# Side-chain changes in a minibinder against an SRPBCC family protein

The target is an SRPBCC family protein from Bacteroidota.

Target sequence: MNIETNHQLINANQEEVYNFLMDMNNFKQLFPQDKIDNWESTKENCTMKVKSMGSFGLKRVASTANSLIYLDSYGKTPFKFTLNIFLSEKESNSCETYLVFEGDINPFMKMMIEKPLSDFFNSLVKRLAKIHL

Starting binder sequence: SYLDQEMEGMTDGQKYIFLIRRLKLLKSALKNAQRELAQIDPAEGNMITFLKYLIRRAKKAIPETKRKIAETKVELAQ

The predicted pose of the binder on its target:
């Protein structure tokens, strides 16, 4: 299953957005607080309970300076997935950012979770755009 | 919606076949998730939570799919 978010314009330069996202303690600000619980994080990973769905984790496994952050599923996660963050330079001190989710998910699970996951990931990039860096 | 996006560019006949297949998969998926939930070790708390979530989603999606089938069937008769 593959999900690409909307490409979101962020009012900060590429390096500022990259550095913000390289500290996974900052990811807490991207998640809707009314839908998550039991947040724990370091600079390199995070775990949380997504209400109604279960516990999930993310860890950074690689990055390309200012342009790409590779995240994998981590800990007690119901299924394996990757979440990659793409950044590109834009004019006037701005950055375009989007997420690409890839999950090893059978057709049955895809029908159940694709819409709520897509809505969830699109909300993350929208929240990122609202943060003053 | 994602269902409407998946059917974009389809004829009404193609939509009908797609929706019938989707309904069959949803019903099979619901039965499989209910069976897994009944057999799972009670200590598997996170997987239990996730299976319950999948069951709730399937129970919601089945009547929505049936309604779309009925609507598409009307369009085919025109």
């Amino acid at each position: 299953m593959n999900i690409e978010t909307n490409h979101q314009l962020i009012n900060a330069n590429q390096e500022e957005v990259y550095n913000f996202l390289m500290d996974m303690n900052n990811f807490k600000q991207l998640f809707p607080q009314d839908k998550i619980d039991n947040w724990e994080s370091t600079k390199e990973n995070c775990t949380m309970k997504v209400k109604s769905m279960g516990s999930f984790g993310l860890k950074r496994v690689a990055s390309t300076a200012n342009s790409l952050i590779y995240l994998d599923s981590y800990g007690k996660t119901p299924f394996k997935f990757t979440l990659n963050i793409f950044l590109s330079e834009k004019e006037s001190n701005s950055c375009e950012t989007y997420l690409v989710f890839e999950g090893d998910i059978n057709p049955f699970m895809k029908m159940m979770i694709e819409k709520p996951l897509s809505d969830f990931f699109n909300s993350l990039v929208k929240r990122l755009a609202k943060i003053h860096l | 919606s994602y269902l409407d996006q998946e059917m974009e560019g389809m004829t009404d006949g193609q939509k009908y076949i797609f929706l019938i297949r989707r309904l069959k998969l949803l019903k099979s998926a619901l039965k499989n998730a209910q069976r897994e939930l009944a057999q799972i070790d009670p200590a598997e708390g996170n997987m239990i939570t996730f299976l319950k979530y999948l069951i709730r989603r399937a129970k919601k999606a089945i009547p929505e799919t049936k309604r779309k089938i009925a609507e598409t069937k009307v369009e085919l008769a025109q």

All structures and binding outcomes here are computational predictions, not experimental measurements.

## 1. A33T

Ala33, in the binder's second helix, has no steady contact with the target. How does the mutant A33T compare with the starting design?

Result: It is superior by the score and becomes the running best. Thr33 grazes target Phe108, and binder Ala58 gains contact with that ring, while binder Thr49 and Tyr53 lose target Gly54 and Ile113, respectively. The slightly larger side chain may help seat Phe108.

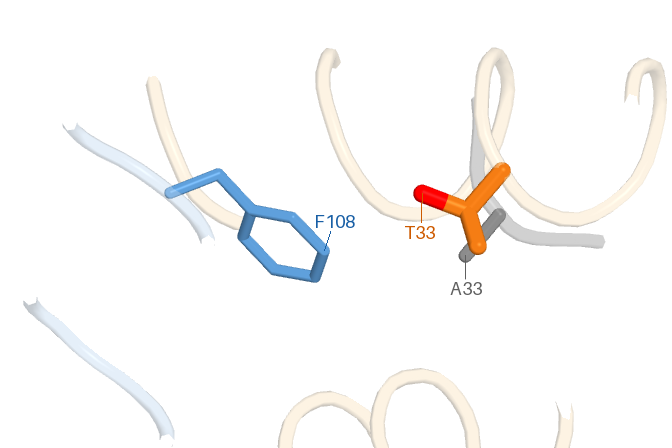
A33T beside target Phe108, with the old side chain gray, the new one orange and the target blue. Only one of the repeated predictions is pictured each time, with dashes for its possible hydrogen bonds; only those that persist from model to model count as bonds in the text.

## 2. E6Q

Binder Glu6, in helix 1, makes no steady contact, though it lies near target Glu114 in the starting model. What does E6Q do?

Result: This mutant is superior by the score, so E6Q joins A33T in the running best. Gln6 also lacks a steady partner. The likely benefit is electrostatic, since a neutral amide of similar size removes a repulsion between two negative charges.

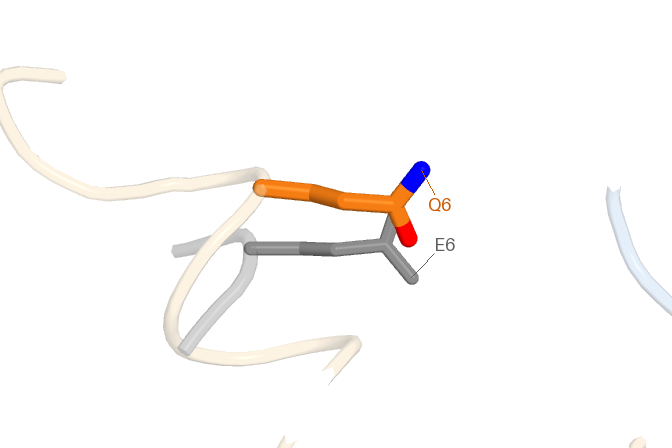
E6Q, with no target residue close enough to be drawn.

## 3. F50M

Binder Phe50, in helix 3, rests against target Met53, Pro78, Phe79, Met109 and Ile113. How does F50M fare?

Result: By the score, it is inferior to the running best, and Phe50 stays. Met50 keeps only Met53 and Pro78 of those partners, although binder Thr49 regains target Gly54. A slim, flexible chain probably fills this hydrophobic pocket less completely than a ring.

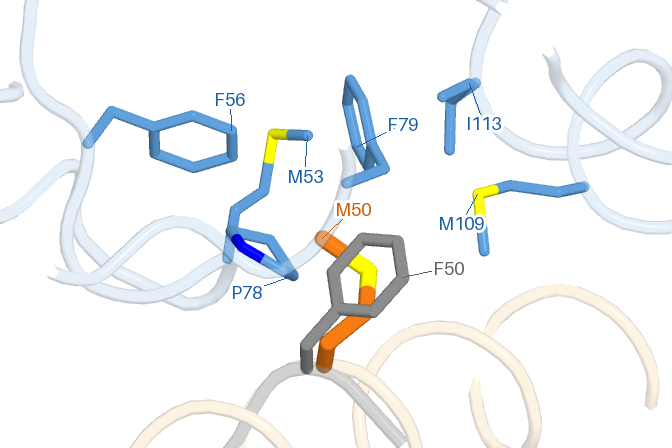
F50M among target Met53, Phe56, Pro78, Phe79, Met109 and Ile113.

## 4. F50V

The binder's Phe50 ring spans the pocket from target Pro78 to Ile113. What happens with the change F50V?

Result: The mutant is far inferior by the score and is set aside. Val50 reaches only target Pro78. Valine is hydrophobic but apparently too short for the pocket, and its branched shape is also less suited to a helix.

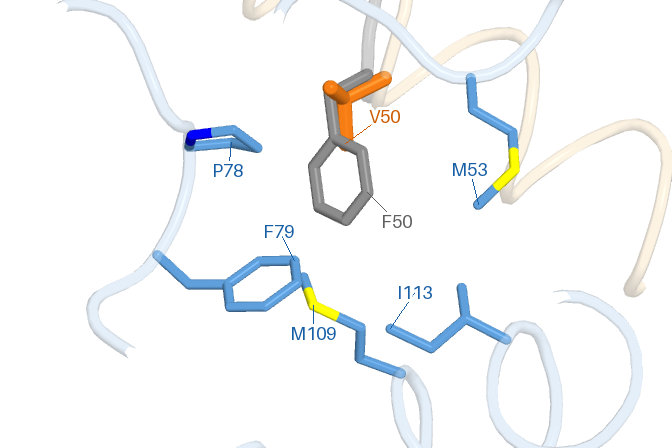
F50V with target Met53, Pro78, Phe79, Met109 and Ile113.

## 5. L25A

Binder Leu25, in helix 2, lies against target Pro107 and Met111. Where does L25A stand relative to the running best?

Result: It is inferior by the score, so leucine remains. Ala25 still meets target Met111 but not Pro107, and binder Leu26 loses target Phe108. Leucine's length seems useful for covering this nonpolar stretch of the target helix.

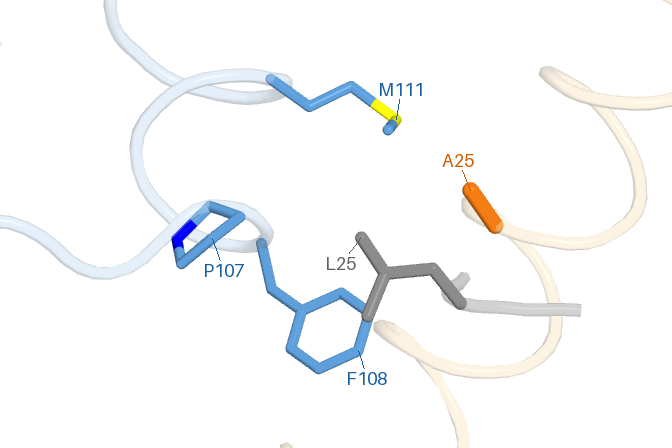
L25A beside target Pro107, Phe108 and Met111.

## 6. F50Y

F50Y adds a hydroxyl to binder Phe50, which contacts target Met53, Pro78, Phe79, Met109 and Ile113. What is the effect?

Result: The score places this mutant as far inferior, and Phe50 is retained. Tyr50 keeps all those partners except Ile113. A plausible cause is the cost of fitting a polar hydroxyl into a hydrophobic pocket without a hydrogen bond to compensate.

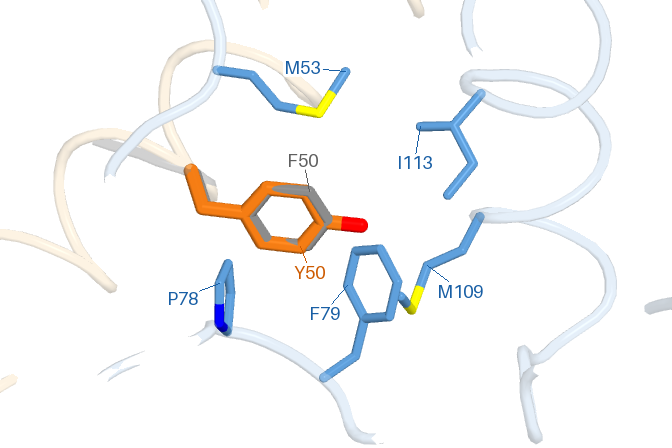
F50Y amid target Met53, Pro78, Phe79, Met109 and Ile113.

## 7. M47R

Binder Met47, early in helix 3, leans on target Pro78. How does M47R compare with the running best?

Result: It is far inferior by the score and is not kept, even though Arg47 forms a hydrogen bond to the backbone of target Pro78. The contacts alone do not explain so large a drop. The positive charge may be unwelcome beside the target loop that carries Lys76.

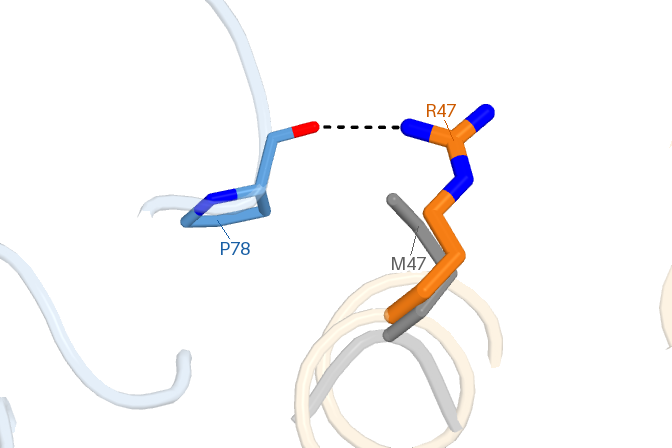
M47R next to target Pro78.

## 8. T33Y

In the running best, Thr33 of helix 2 just brushes target Phe108. What follows from T33Y?

Result: Tyrosine is inferior by the score, so threonine stays. Tyr33 contacts target Phe108 and Met112 and hydrogen-bonds to the Phe108 backbone, while binder Ser28 and Asn32 also reach Phe108. However, binder Tyr2, Arg22 and Leu26 lose their packing against target Glu114, Met111 and Phe108, respectively. The bulky ring may shift the binder, gaining local contacts at the expense of others.

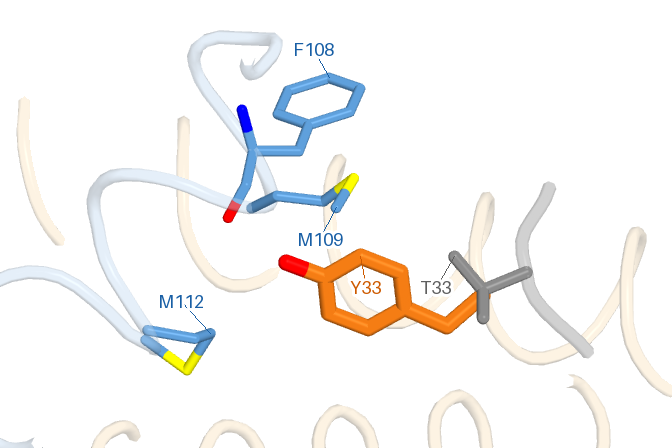
T33Y with target Phe108, Met109 and Met112.

## 9. L54F

Binder Leu54, in helix 3, sits against target Phe108 and Met112. How does the mutant L54F perform?

Result: It proves inferior by the score and is dropped. Phe54 adds target Met109 and Ile113 as partners, while binder Phe50 trades Ile113 for target Phe56. Binder Tyr2 and Arg57 lose packing with target Glu114 and Pro116, respectively. The larger ring probably crowds its neighbors out of position.

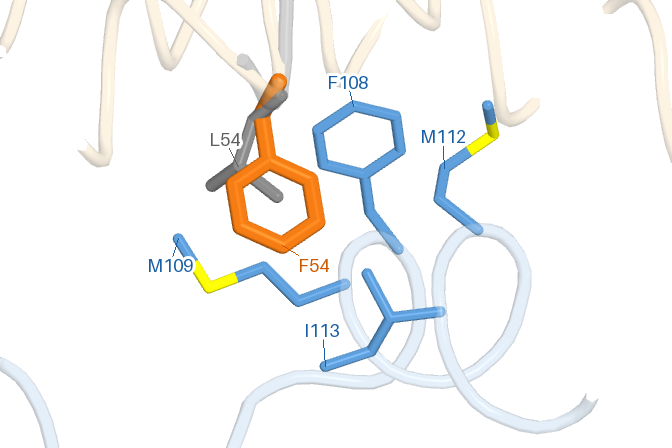
L54F among target Phe108, Met109, Met112 and Ile113.

## 10. L54A

L54A shortens the same binder leucine, which touches target Phe108 and Met112. What is the outcome?

Result: This mutant is also inferior by the score, leaving Leu54 in place. Ala54 meets target Met109 and Met112 but not Phe108. Despite some new contacts elsewhere, binder Leu26 and Ala58 lose Phe108 too. With both a larger and a smaller residue falling behind, leucine appears to match the available space.

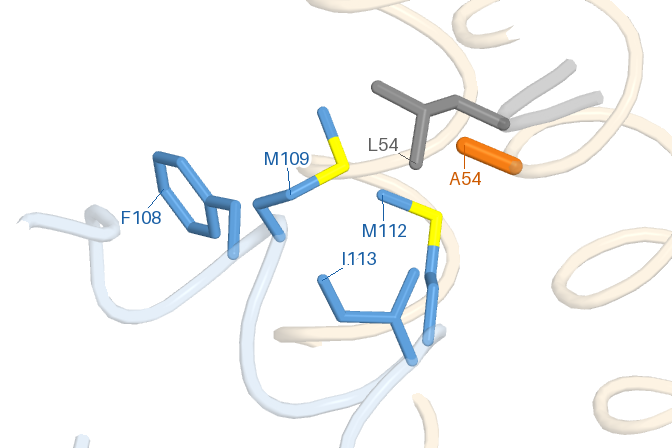
L54A with target Phe108, Met109, Met112 and Ile113.

## 11. R22P

Binder Arg22, in helix 2, lies along target Met111. What does the change R22P bring?

Result: By the score it is inferior, and arginine is kept. Pro22 makes only glancing contact with Met111. Binder Tyr2 shifts toward target Lys110 and Met111, losing Lys115 and its hydrogen bond to Glu114, and binder Phe50 loses target Ile113. Proline cannot donate a backbone hydrogen bond, so it may distort the helix.

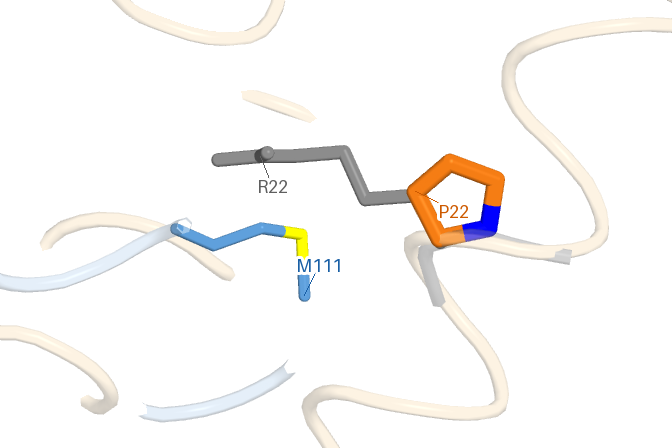
R22P beside target Met111.

## 12. A29G

The methyl group of binder Ala29, in helix 2, presses against target Phe108. How does A29G fare?

Result: The mutant is far superior by the score, and the running best now carries A29G with E6Q and A33T. Gly29 only skims Phe108. Binder Leu25 gains that ring, binder Leu26 moves from it to target Met112, and binder Tyr2 loses packing with target Glu114. Glycine usually destabilizes a helix, but here removing the methyl may give Phe108 room to settle.

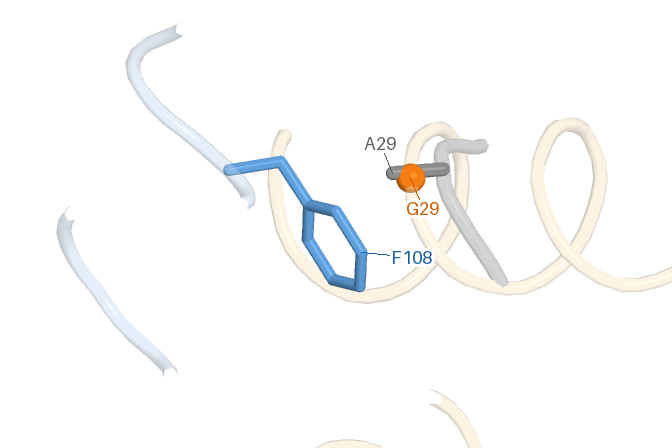
A29G next to target Phe108.

## 13. A58R

Binder Ala58 also contacts target Phe108, from helix 3. Where does A58R stand against the running best?

Result: It is far inferior by the score and is discarded. The prediction yields no reliable bound arrangement, so new contacts cannot be assigned. A long, charged side chain presumably does not fit where the target's ring lies against the binder.

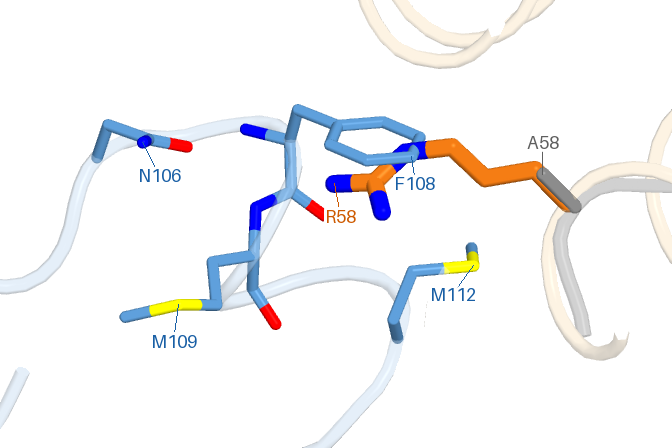
A58R laid onto the earlier design's pose, with target Asn106, Phe108, Met109 and Met112.

## 14. M47E

M47E puts a negative charge in place of binder Met47, the neighbor of target Pro78. How does this mutant compare?

Result: It is about level with the running best by the score and is not adopted. Glu47 has no steady target contact, which suggests that methionine's packing contributes little. The penalty for M47R therefore more likely reflects arginine's own charge or shape.

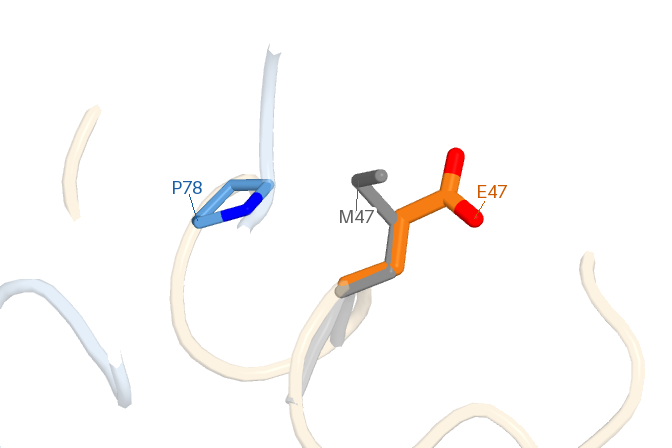
M47E beside target Pro78.

## 15. R56K

Binder Arg56, in helix 3, hydrogen-bonds to the backbone of Ser52 in a target loop. What does R56K do?

Result: The score is essentially unchanged, and Arg56 stays. Lys56 keeps the positive charge but finds no lasting partner. The hydrogen bond may be worth little because water can satisfy the same groups.

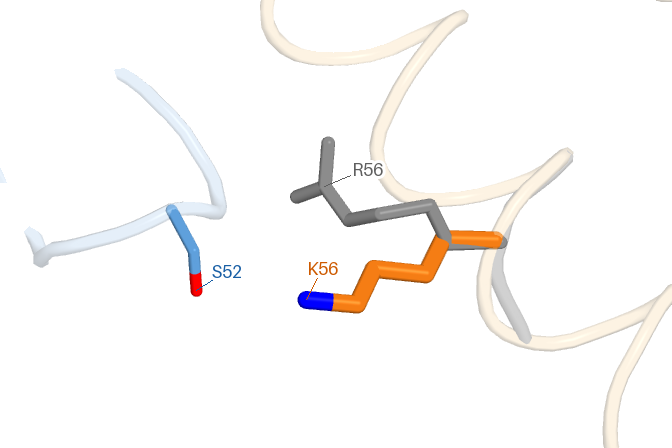
R56K near target Ser52.

## 16. M47Y

With M47Y, an aromatic ring replaces the binder methionine that touches target Pro78. What is the effect?

Result: The two designs are comparable by the score, so the running best keeps Met47. Tyr47 rests on Pro78 as methionine does. The position seems to lie at the rim of the interface, where a ring fits but adds little.

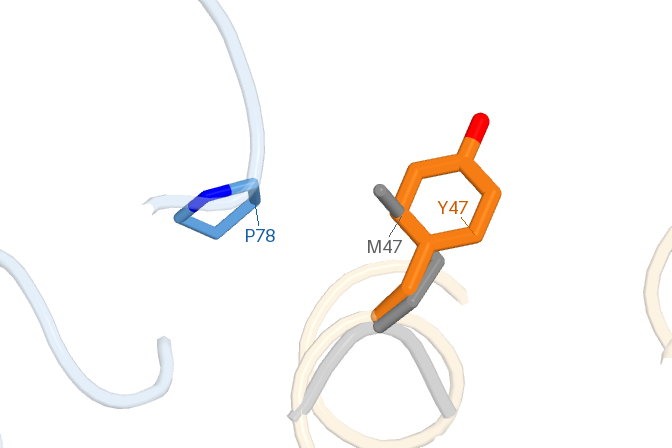
M47Y with target Pro78.

## 17. R57Q

Binder Arg57, in helix 3, contacts target Met112 and Pro116 and hydrogen-bonds to the Met112 backbone. How does R57Q fare?

Result: By the score it is roughly equivalent, and the change is not carried forward. Gln57 still touches Met112 but loses both Pro116 and the hydrogen bond, so those two interactions appear dispensable.

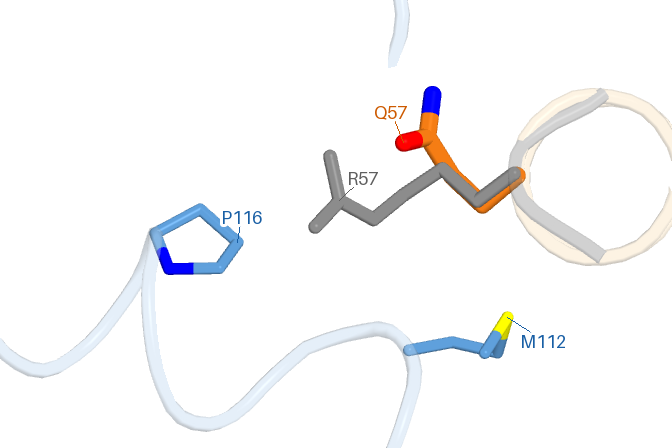
R57Q beside target Met112 and Pro116.

## What the predictions favor

The best design overall is mutant 12, which combines E6Q, A29G and A33T and is far superior to the start by the score.

Final binder sequence: SYLDQQMEGMTDGQKYIFLIRRLKLLKSGLKNTQRELAQIDPAEGNMITFLKYLIRRAKKAIPETKRKIAETKVELAQ

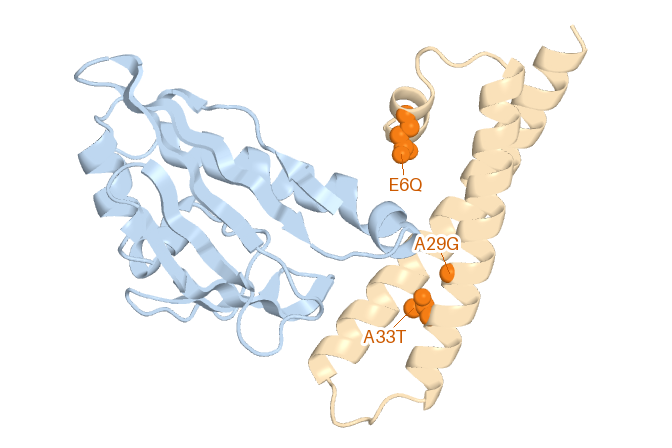
The final complex, with the target pale blue, the binder pale orange and the changes E6Q, A29G and A33T as orange spheres.

The predictions favor a closely fitted hydrophobic interface. Binder Phe50 fills the pocket formed by target Met53, Pro78, Phe79, Met109 and Ile113, where methionine is inferior and valine and tyrosine far inferior. Leucines at binder positions 25 and 54 cover the target helix from Pro107 to Met112. Alanine at either position, or phenylalanine at 54, weakens predicted binding.

Around target Phe108, the predictions favor small binder residues: glycine at 29, alanine over arginine at 58, and threonine over both alanine and tyrosine at 33. Near target Glu114, neutral glutamine is preferred to glutamate at binder position 6.

Binder Tyr2, Leu26, Asn46 and Tyr53 also contact the target in the model, but no mutant tests them. Binder position 56 tolerates lysine, 57 glutamine, and 47 glutamate or tyrosine. The predictions argue against arginine at 47, proline at 22 within the helix, and added bulk around target Phe108, even when it creates new contacts.